A binder for this site on the bacterial alkylphosphonate uptake protein had to cover a chemically mixed surface: an acidic loop, a lysine-bearing loop, and strands carrying leucine and valine. Burying such a surface strips water from charges and backbone groups, which then need new partners.

Target sequence: MIVKDSNGTALADGDSVLVIKDLKVKGTSVTLKRGTLCKNIRLTDDEELIECNVEKVKGLVLRTEFLKKA

Starting nanobody: QVQLQESGGGLVQAGGSLTLSCAVSGLTSSLNIYGWFRQAPGKEREFVAAIMSRGGSTYYTDSVKGRFTISRDNAKNTVFLQMNSLKPEDTAVYYCAADKADTPLASVGGINYDYWGQGTQVTVSS

In silico complex, binder last:
Amino acid sequence: MIVKDSNGTALADGDSVLVIKDLKVKGTSVTLKRGTLCKNIRLTDDEELIECNVEKVKGLVLRTEFLKKA
Amino acid sequence: QVQLQESGGGLVQAGGSLTLSCAVSGLTSSLNIYGWFRQAPGKEREFVAAIMSRGGSTYYTDSVKGRFTISRDNAKNTVFLQMNSLKPEDTAVYYCAADKADTPLASVGGINYDYWGQGTQVTVSS
């Protein structure tokens, strides 16, 4: 299984990614702005989902279609 | 468009085991995360366990690690929670939940999943 960003670029644990559009975070009042950097990602067994931490939201679960490798 | 129905709850003595089931119906191909949550009387609903729909990665709250196991059948229409070594503090209404993850989630253990069952009571007597 190869996890890929929105451009088809392979992702790995520890990579950094950028959010490619404004995304409201379910369960919070936070919106991730386009260009937000998410560092030190962890891959999941779902090729379309990764985990990362951003400022003030820990354990964030994001679809790779919203991301590009930084 | 998605419905969840829990079953398997009941009364069990401490140290016993119980298996909860969650039948998932409707547009299940859009679901990416399944979870079990519980709510004891007078307390907030809390995360118990979650499983990713594809690869089957599992997540557990610390108080149930080593005792509870979340799983799915091969048809992916039923989610299970095997509960072993039950304690009185495990007494709660247990809810099955599922999420599309079509927007970011604050965490796998966040209580704002898209779909929820009505719950099944688990009572552990001493």

Numbering ran sequentially along each chain, not by an antibody scheme. All structures and effects on binding were computed predictions, and none was measured.

At the start, the binder's CDR2 loop faced target Asp45, Asp46, Glu48 and Glu51, while CDR3 lay against target Lys26 and nearby hydrophobic residues. This design was the first lead, and each round made one substitution in the current lead.

Round 1 tested Met52→Arg in CDR2, where the methionine only grazed target Thr44 and Leu49. Relative to the current lead, predicted affinity was greatly lowered. No reliable pose emerged, so the cause was uncertain, but the space may have been too confined for a long, charged side chain.

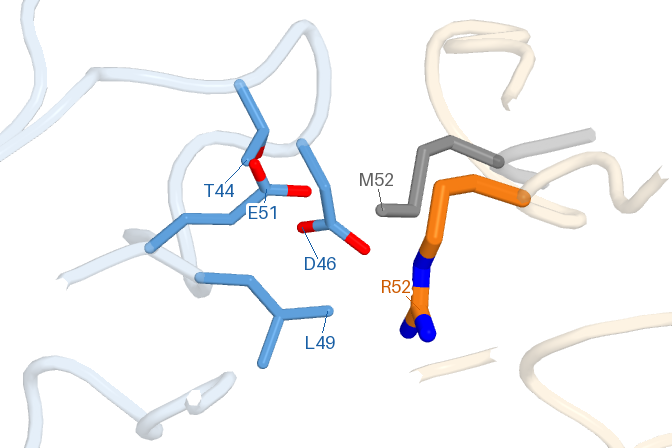
Met52→Arg with target Thr44, Asp46, Leu49 and Glu51, showing the old side chain in gray, the new in orange and target residues in blue. Dashes in these pictures mark polar contacts in a single prediction; the text follows the consensus of the predictions, so the two can differ.

In round 2, Gly55→Ser replaced a CDR2 glycine that brushed target Asp45 and Asp46. The prediction: a worse binder. Serine rested on target Thr44 and hydrogen-bonded to Glu51, but the pose shifted. Despite other new contacts, binder Arg54 lost its salt bridge to target Glu48, and binder Pro104 its backbone bond to target Lys26, probably outweighing the gains.

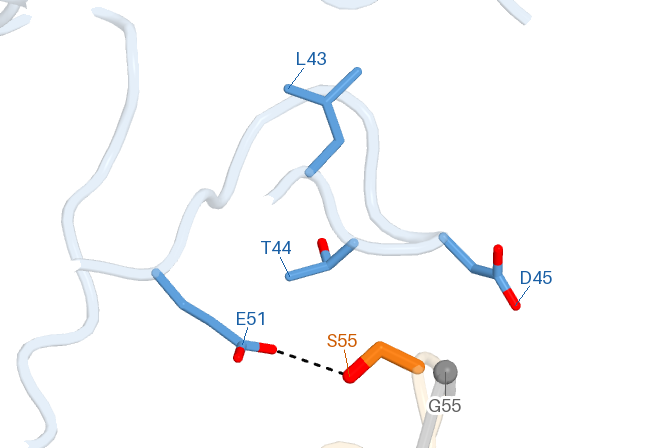
Gly55→Ser with target Thr44, Asp45 and Glu51, the old binder overlaid on the new pose.

Round 3 made Pro104→Met in CDR3. The proline sat against target Leu23 and Leu62 and shared a backbone hydrogen bond with Lys26. The variant's modelled affinity appeared far lower than the current lead's. It had no dependable pose, perhaps because proline's ring had held the loop in shape.

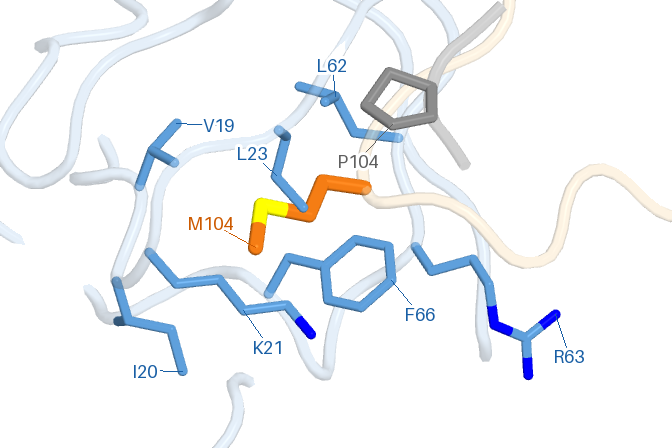
Pro104→Met overlaid on the earlier pose, with target Leu23, Leu62 and Phe66.

Round 4 tried Pro104→Trp at the same leucine patch. Once tryptophan was in place, the binder was predicted to bind much more loosely. The complex was left undefined, suggesting that extra hydrophobic area could not replace proline's compact shape.

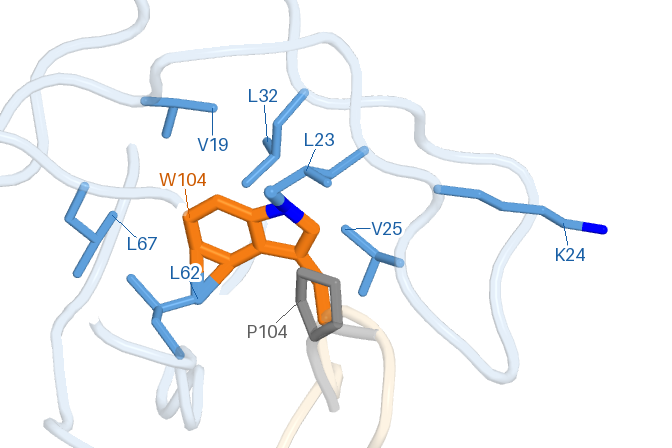
Pro104→Trp with target Leu23, Val25 and Leu62.

Round 5 considered Leu105→Pro. This CDR3 leucine leaned on target Lys26 and paired its backbone with that of Val61. Computed affinity dropped sharply, and no credible pose remained. Proline lacks an amide hydrogen and restricts the backbone, either of which could have disrupted the pairing.

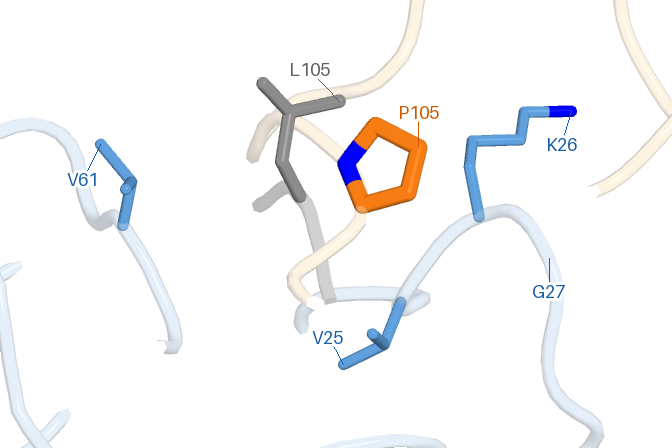
Leu105→Pro with target Lys26 and Val61.

In round 6, Asn112→Tyr changed a CDR3 residue that touched target Lys26 and Gly27 and hydrogen-bonded to the Lys26 backbone. The modelled result: weaker binding. Tyrosine kept only the Gly27 contact, so the lost hold on Lys26 was a likely cause.

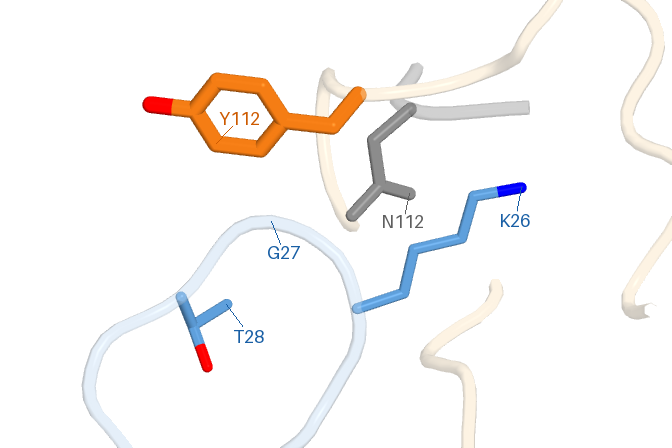
Asn112→Tyr with target Lys26, Gly27 and Thr28.

Round 7 introduced Asp99→Gly at a CDR3 aspartate that formed a salt bridge with target Lys26. Compared with the current lead, the variant seemed to have far lower affinity in the prediction. It could not be placed with confidence. Both the missing charge and glycine's flexibility may have contributed.

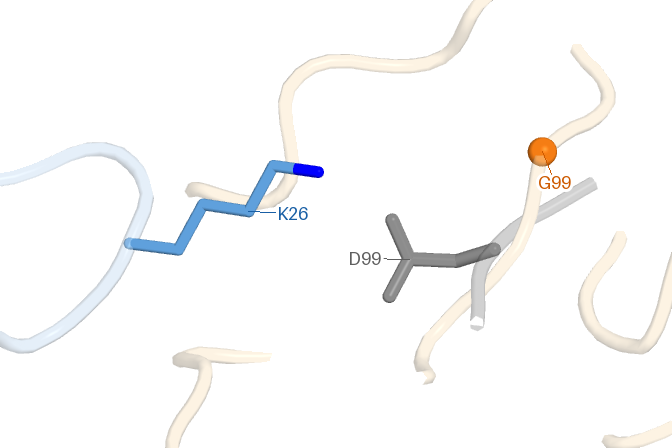
Asp99→Gly with target Lys26.

Round 8 made Ser53→Tyr, at a CDR2 position without consistent target contact. With this substitution, the binder was expected to hold the target much more loosely. No trustworthy pose resulted, and the contacts offered no explanation.

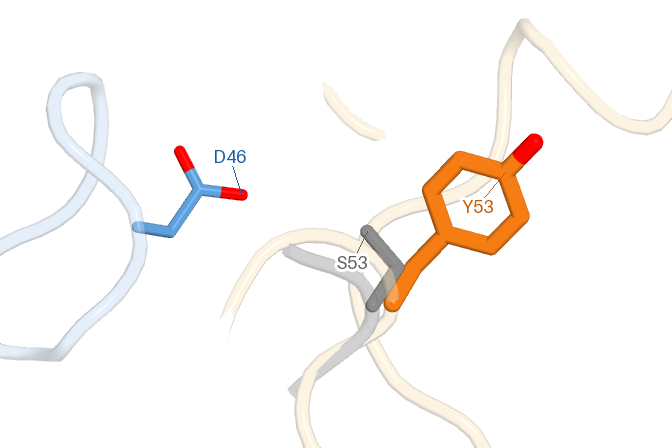
Ser53→Tyr overlaid on the earlier pose, with target Asp46.

Round 9 examined Asn112→Glu, returning to the asparagine bonded to the backbone of target Lys26. Predicted affinity was lowered. Glutamate scarcely reached Lys26, and binder Ser57 stopped packing against target Asp45. As with tyrosine, the replacement apparently could not reproduce asparagine's fit, even with a complementary charge.

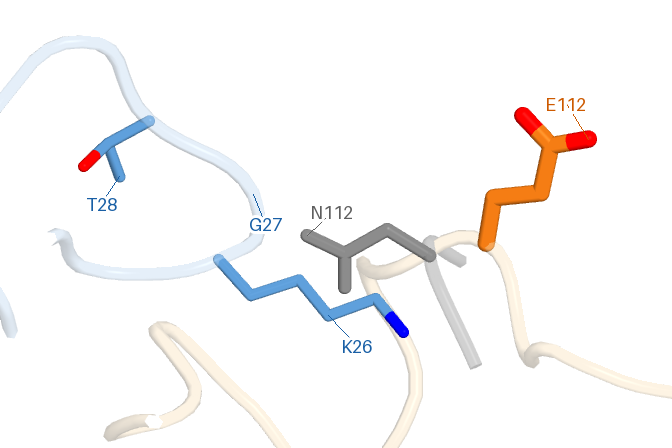
Asn112→Glu with target Lys26, Gly27 and Thr28.

In round 10, Gly56→Lys altered a CDR2 glycine that had no steady partner on the target. The computed verdict: a poorer binder. The lysine's backbone hydrogen-bonded to target Asp45, while binder Ser57 lost its packing there. The added charge found no salt bridge, and the loop may have preferred glycine's freedom.

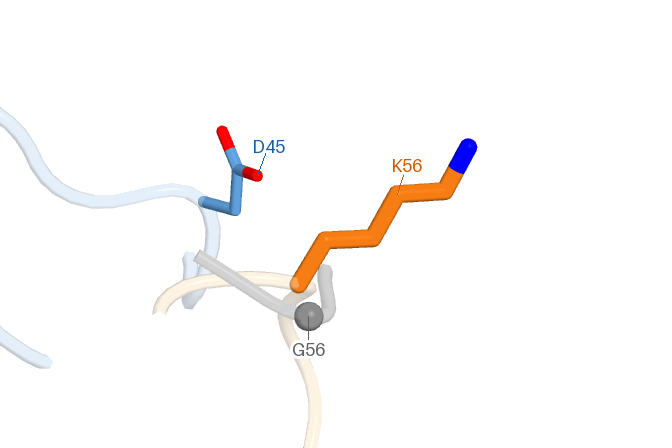
Gly56→Lys with target Asp45.

Round 11 applied Asp114→Gly to the other CDR3 aspartate paired with target Lys26. This variant's predicted affinity came out far below the current lead's, with no settled pose. Together with round 7, this suggested that the lysine needed both carboxylates, although glycine could also have loosened the loop.

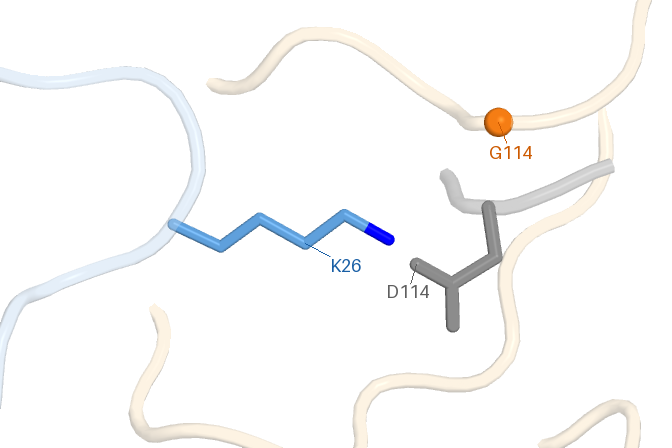
Asp114→Gly with target Lys26.

Round 12 moved to CDR1 with Asn32→Arg. The asparagine made only glancing contact with target Asp46, Leu49 and Arg63. Once arginine was in place, the binder was predicted to bind more tightly, and the variant became the current lead. Binder Arg32 formed salt bridges with target Asp46 and Glu48, which presumably outweighed its closeness to the like charge of target Arg63. Elsewhere, binder Gly56 and Lys100 gained backbone hydrogen bonds to target Asp45 and Arg63, respectively, while binder Ser57 lost its packing against Asp45.

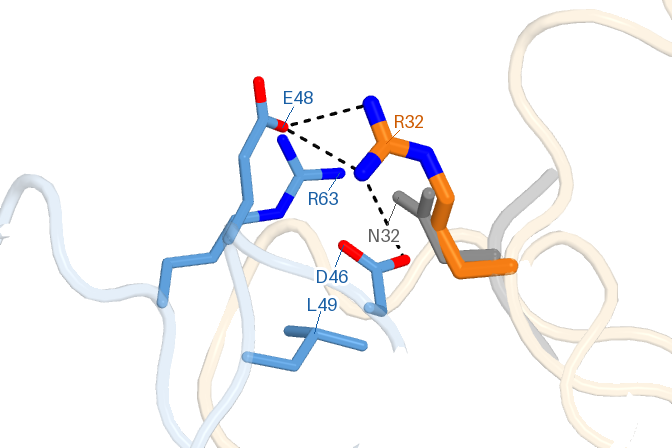
Asn32→Arg with target Asp46, Glu48, Leu49 and Arg63.

Round 13 tested Pro104→Glu. In the current lead, the proline nestled among target Leu23, Val25 and Leu62 and retained its backbone bond to Lys26. Modelled affinity was greatly reduced, leaving no reliable pose. A carboxylate would probably have been costly to bury among those hydrocarbon side chains.

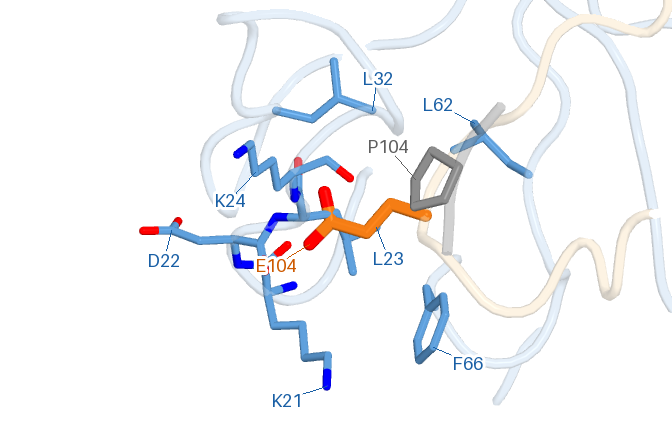
Pro104→Glu overlaid on the earlier pose, with target Leu23, Lys24 and Leu62.

Round 14 repeated Pro104→Met at that hydrophobic patch, now with binder Arg32 present. The prediction: a much worse binder. Its placement was again uncertain, so the added salt bridges apparently could not compensate for losing proline.

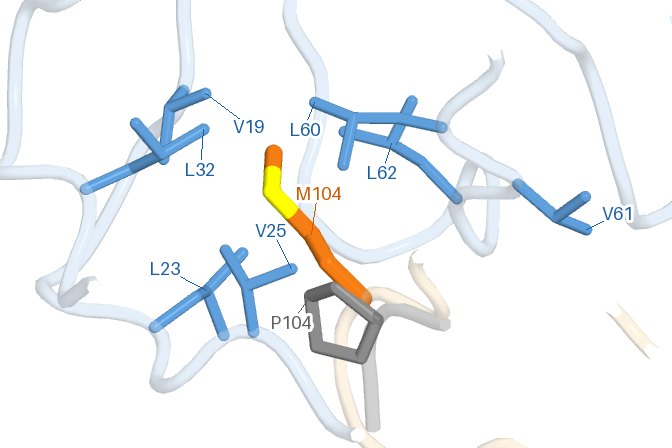
Pro104→Met with target Leu23, Val25 and Leu62.

In round 15, Pro104→Tyr presented an aromatic ring to the same target residues. Computed affinity appeared far lower than that of the current lead, and no convincing complex formed. Flexible, charged and aromatic replacements had fared alike, pointing to a need for proline's small size or rigidity.

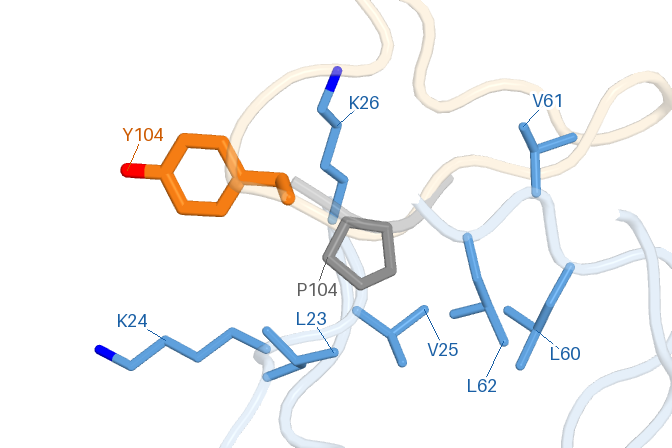
Pro104→Tyr with target Leu23, Val25, Lys26 and Leu62.

Round 16 made Arg54→Asn in CDR2, where the arginine now formed salt bridges with target Asp46, Glu47 and Glu48. With asparagine there, the binder was modelled as binding much more loosely. The new residue merely rested against target Asp45. Binder Arg32 gained packing on target Leu49, but binder Gly56 lost its bond to Asp45, and binder Asn112 its packing on target Lys26 and Gly27. A short, neutral amide was probably unable to anchor the acidic loop.

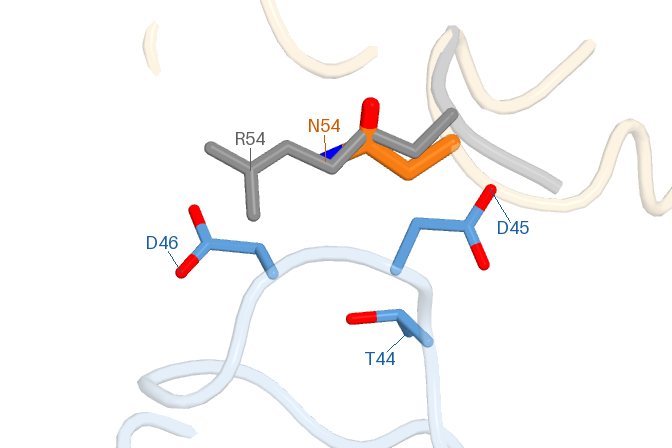
Arg54→Asn with target Thr44, Asp45 and Asp46, the old binder overlaid on the new pose.

Round 17 considered Tyr59→Lys, at a CDR2 tyrosine hydrogen-bonded to target Glu51. Relative to the current lead, predicted affinity was raised, and the substitution was carried forward. Lysine formed a salt bridge with the same glutamate, so the gain likely came from adding charge attraction to an existing polar contact.

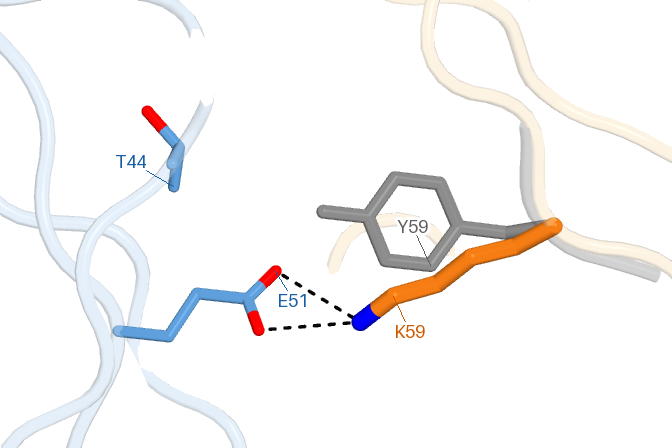
Tyr59→Lys with target Thr44 and Glu51.

In round 18, Arg32→Pro replaced the CDR1 arginine that bridged target Asp46 and Glu48 near Arg63. The computed outcome: a far weaker binder. Proline only skimmed target Asp46, Leu49 and Arg63. Loss of the salt bridges was the simplest explanation, possibly compounded by strain in the loop.

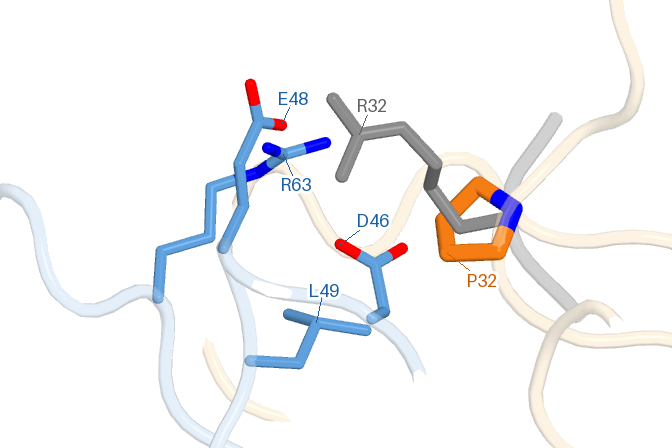
Arg32→Pro with target Asp46, Glu48, Leu49 and Arg63.

The best design overall retained only Asn32→Arg and Tyr59→Lys. It was predicted to bind far better than the starting nanobody, although confidence in its modelled interface was moderate.

Final sequence: QVQLQESGGGLVQAGGSLTLSCAVSGLTSSLRIYGWFRQAPGKEREFVAAIMSRGGSTKYTDSVKGRFTISRDNAKNTVFLQMNSLKPEDTAVYYCAADKADTPLASVGGINYDYWGQGTQVTVSS

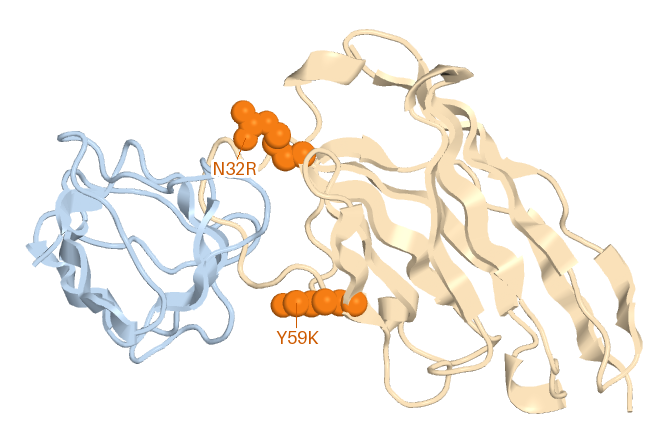
The whole final complex, with the target in pale blue, the binder in pale orange, and binder Arg32 and Lys59 as orange spheres.

On the target's acidic side, the predictions favored long, positive binder side chains that reached a carboxylate: Arg32 and Arg54 against the loop spanning target Asp46 to Glu48, and Lys59 against target Glu51. Placement mattered, since arginine at binder position 52 and lysine at 56 were both disfavored. Around target Lys26, the predictions favored the opposite charge, supplied by binder Asp99 and Asp114, along with the small amide of binder Asn112 over tyrosine or glutamate.

At the hydrophobic patch, they favored a compact, rigid proline at binder position 104, followed by Leu105 with its backbone free to pair with target Val61. The changes to avoid were larger side chains at 104, proline at 105 or 32, removal of the paired charges, and added bulk at the small CDR2 residues Ser53, Gly55 and Gly56, even where these made little contact with the target.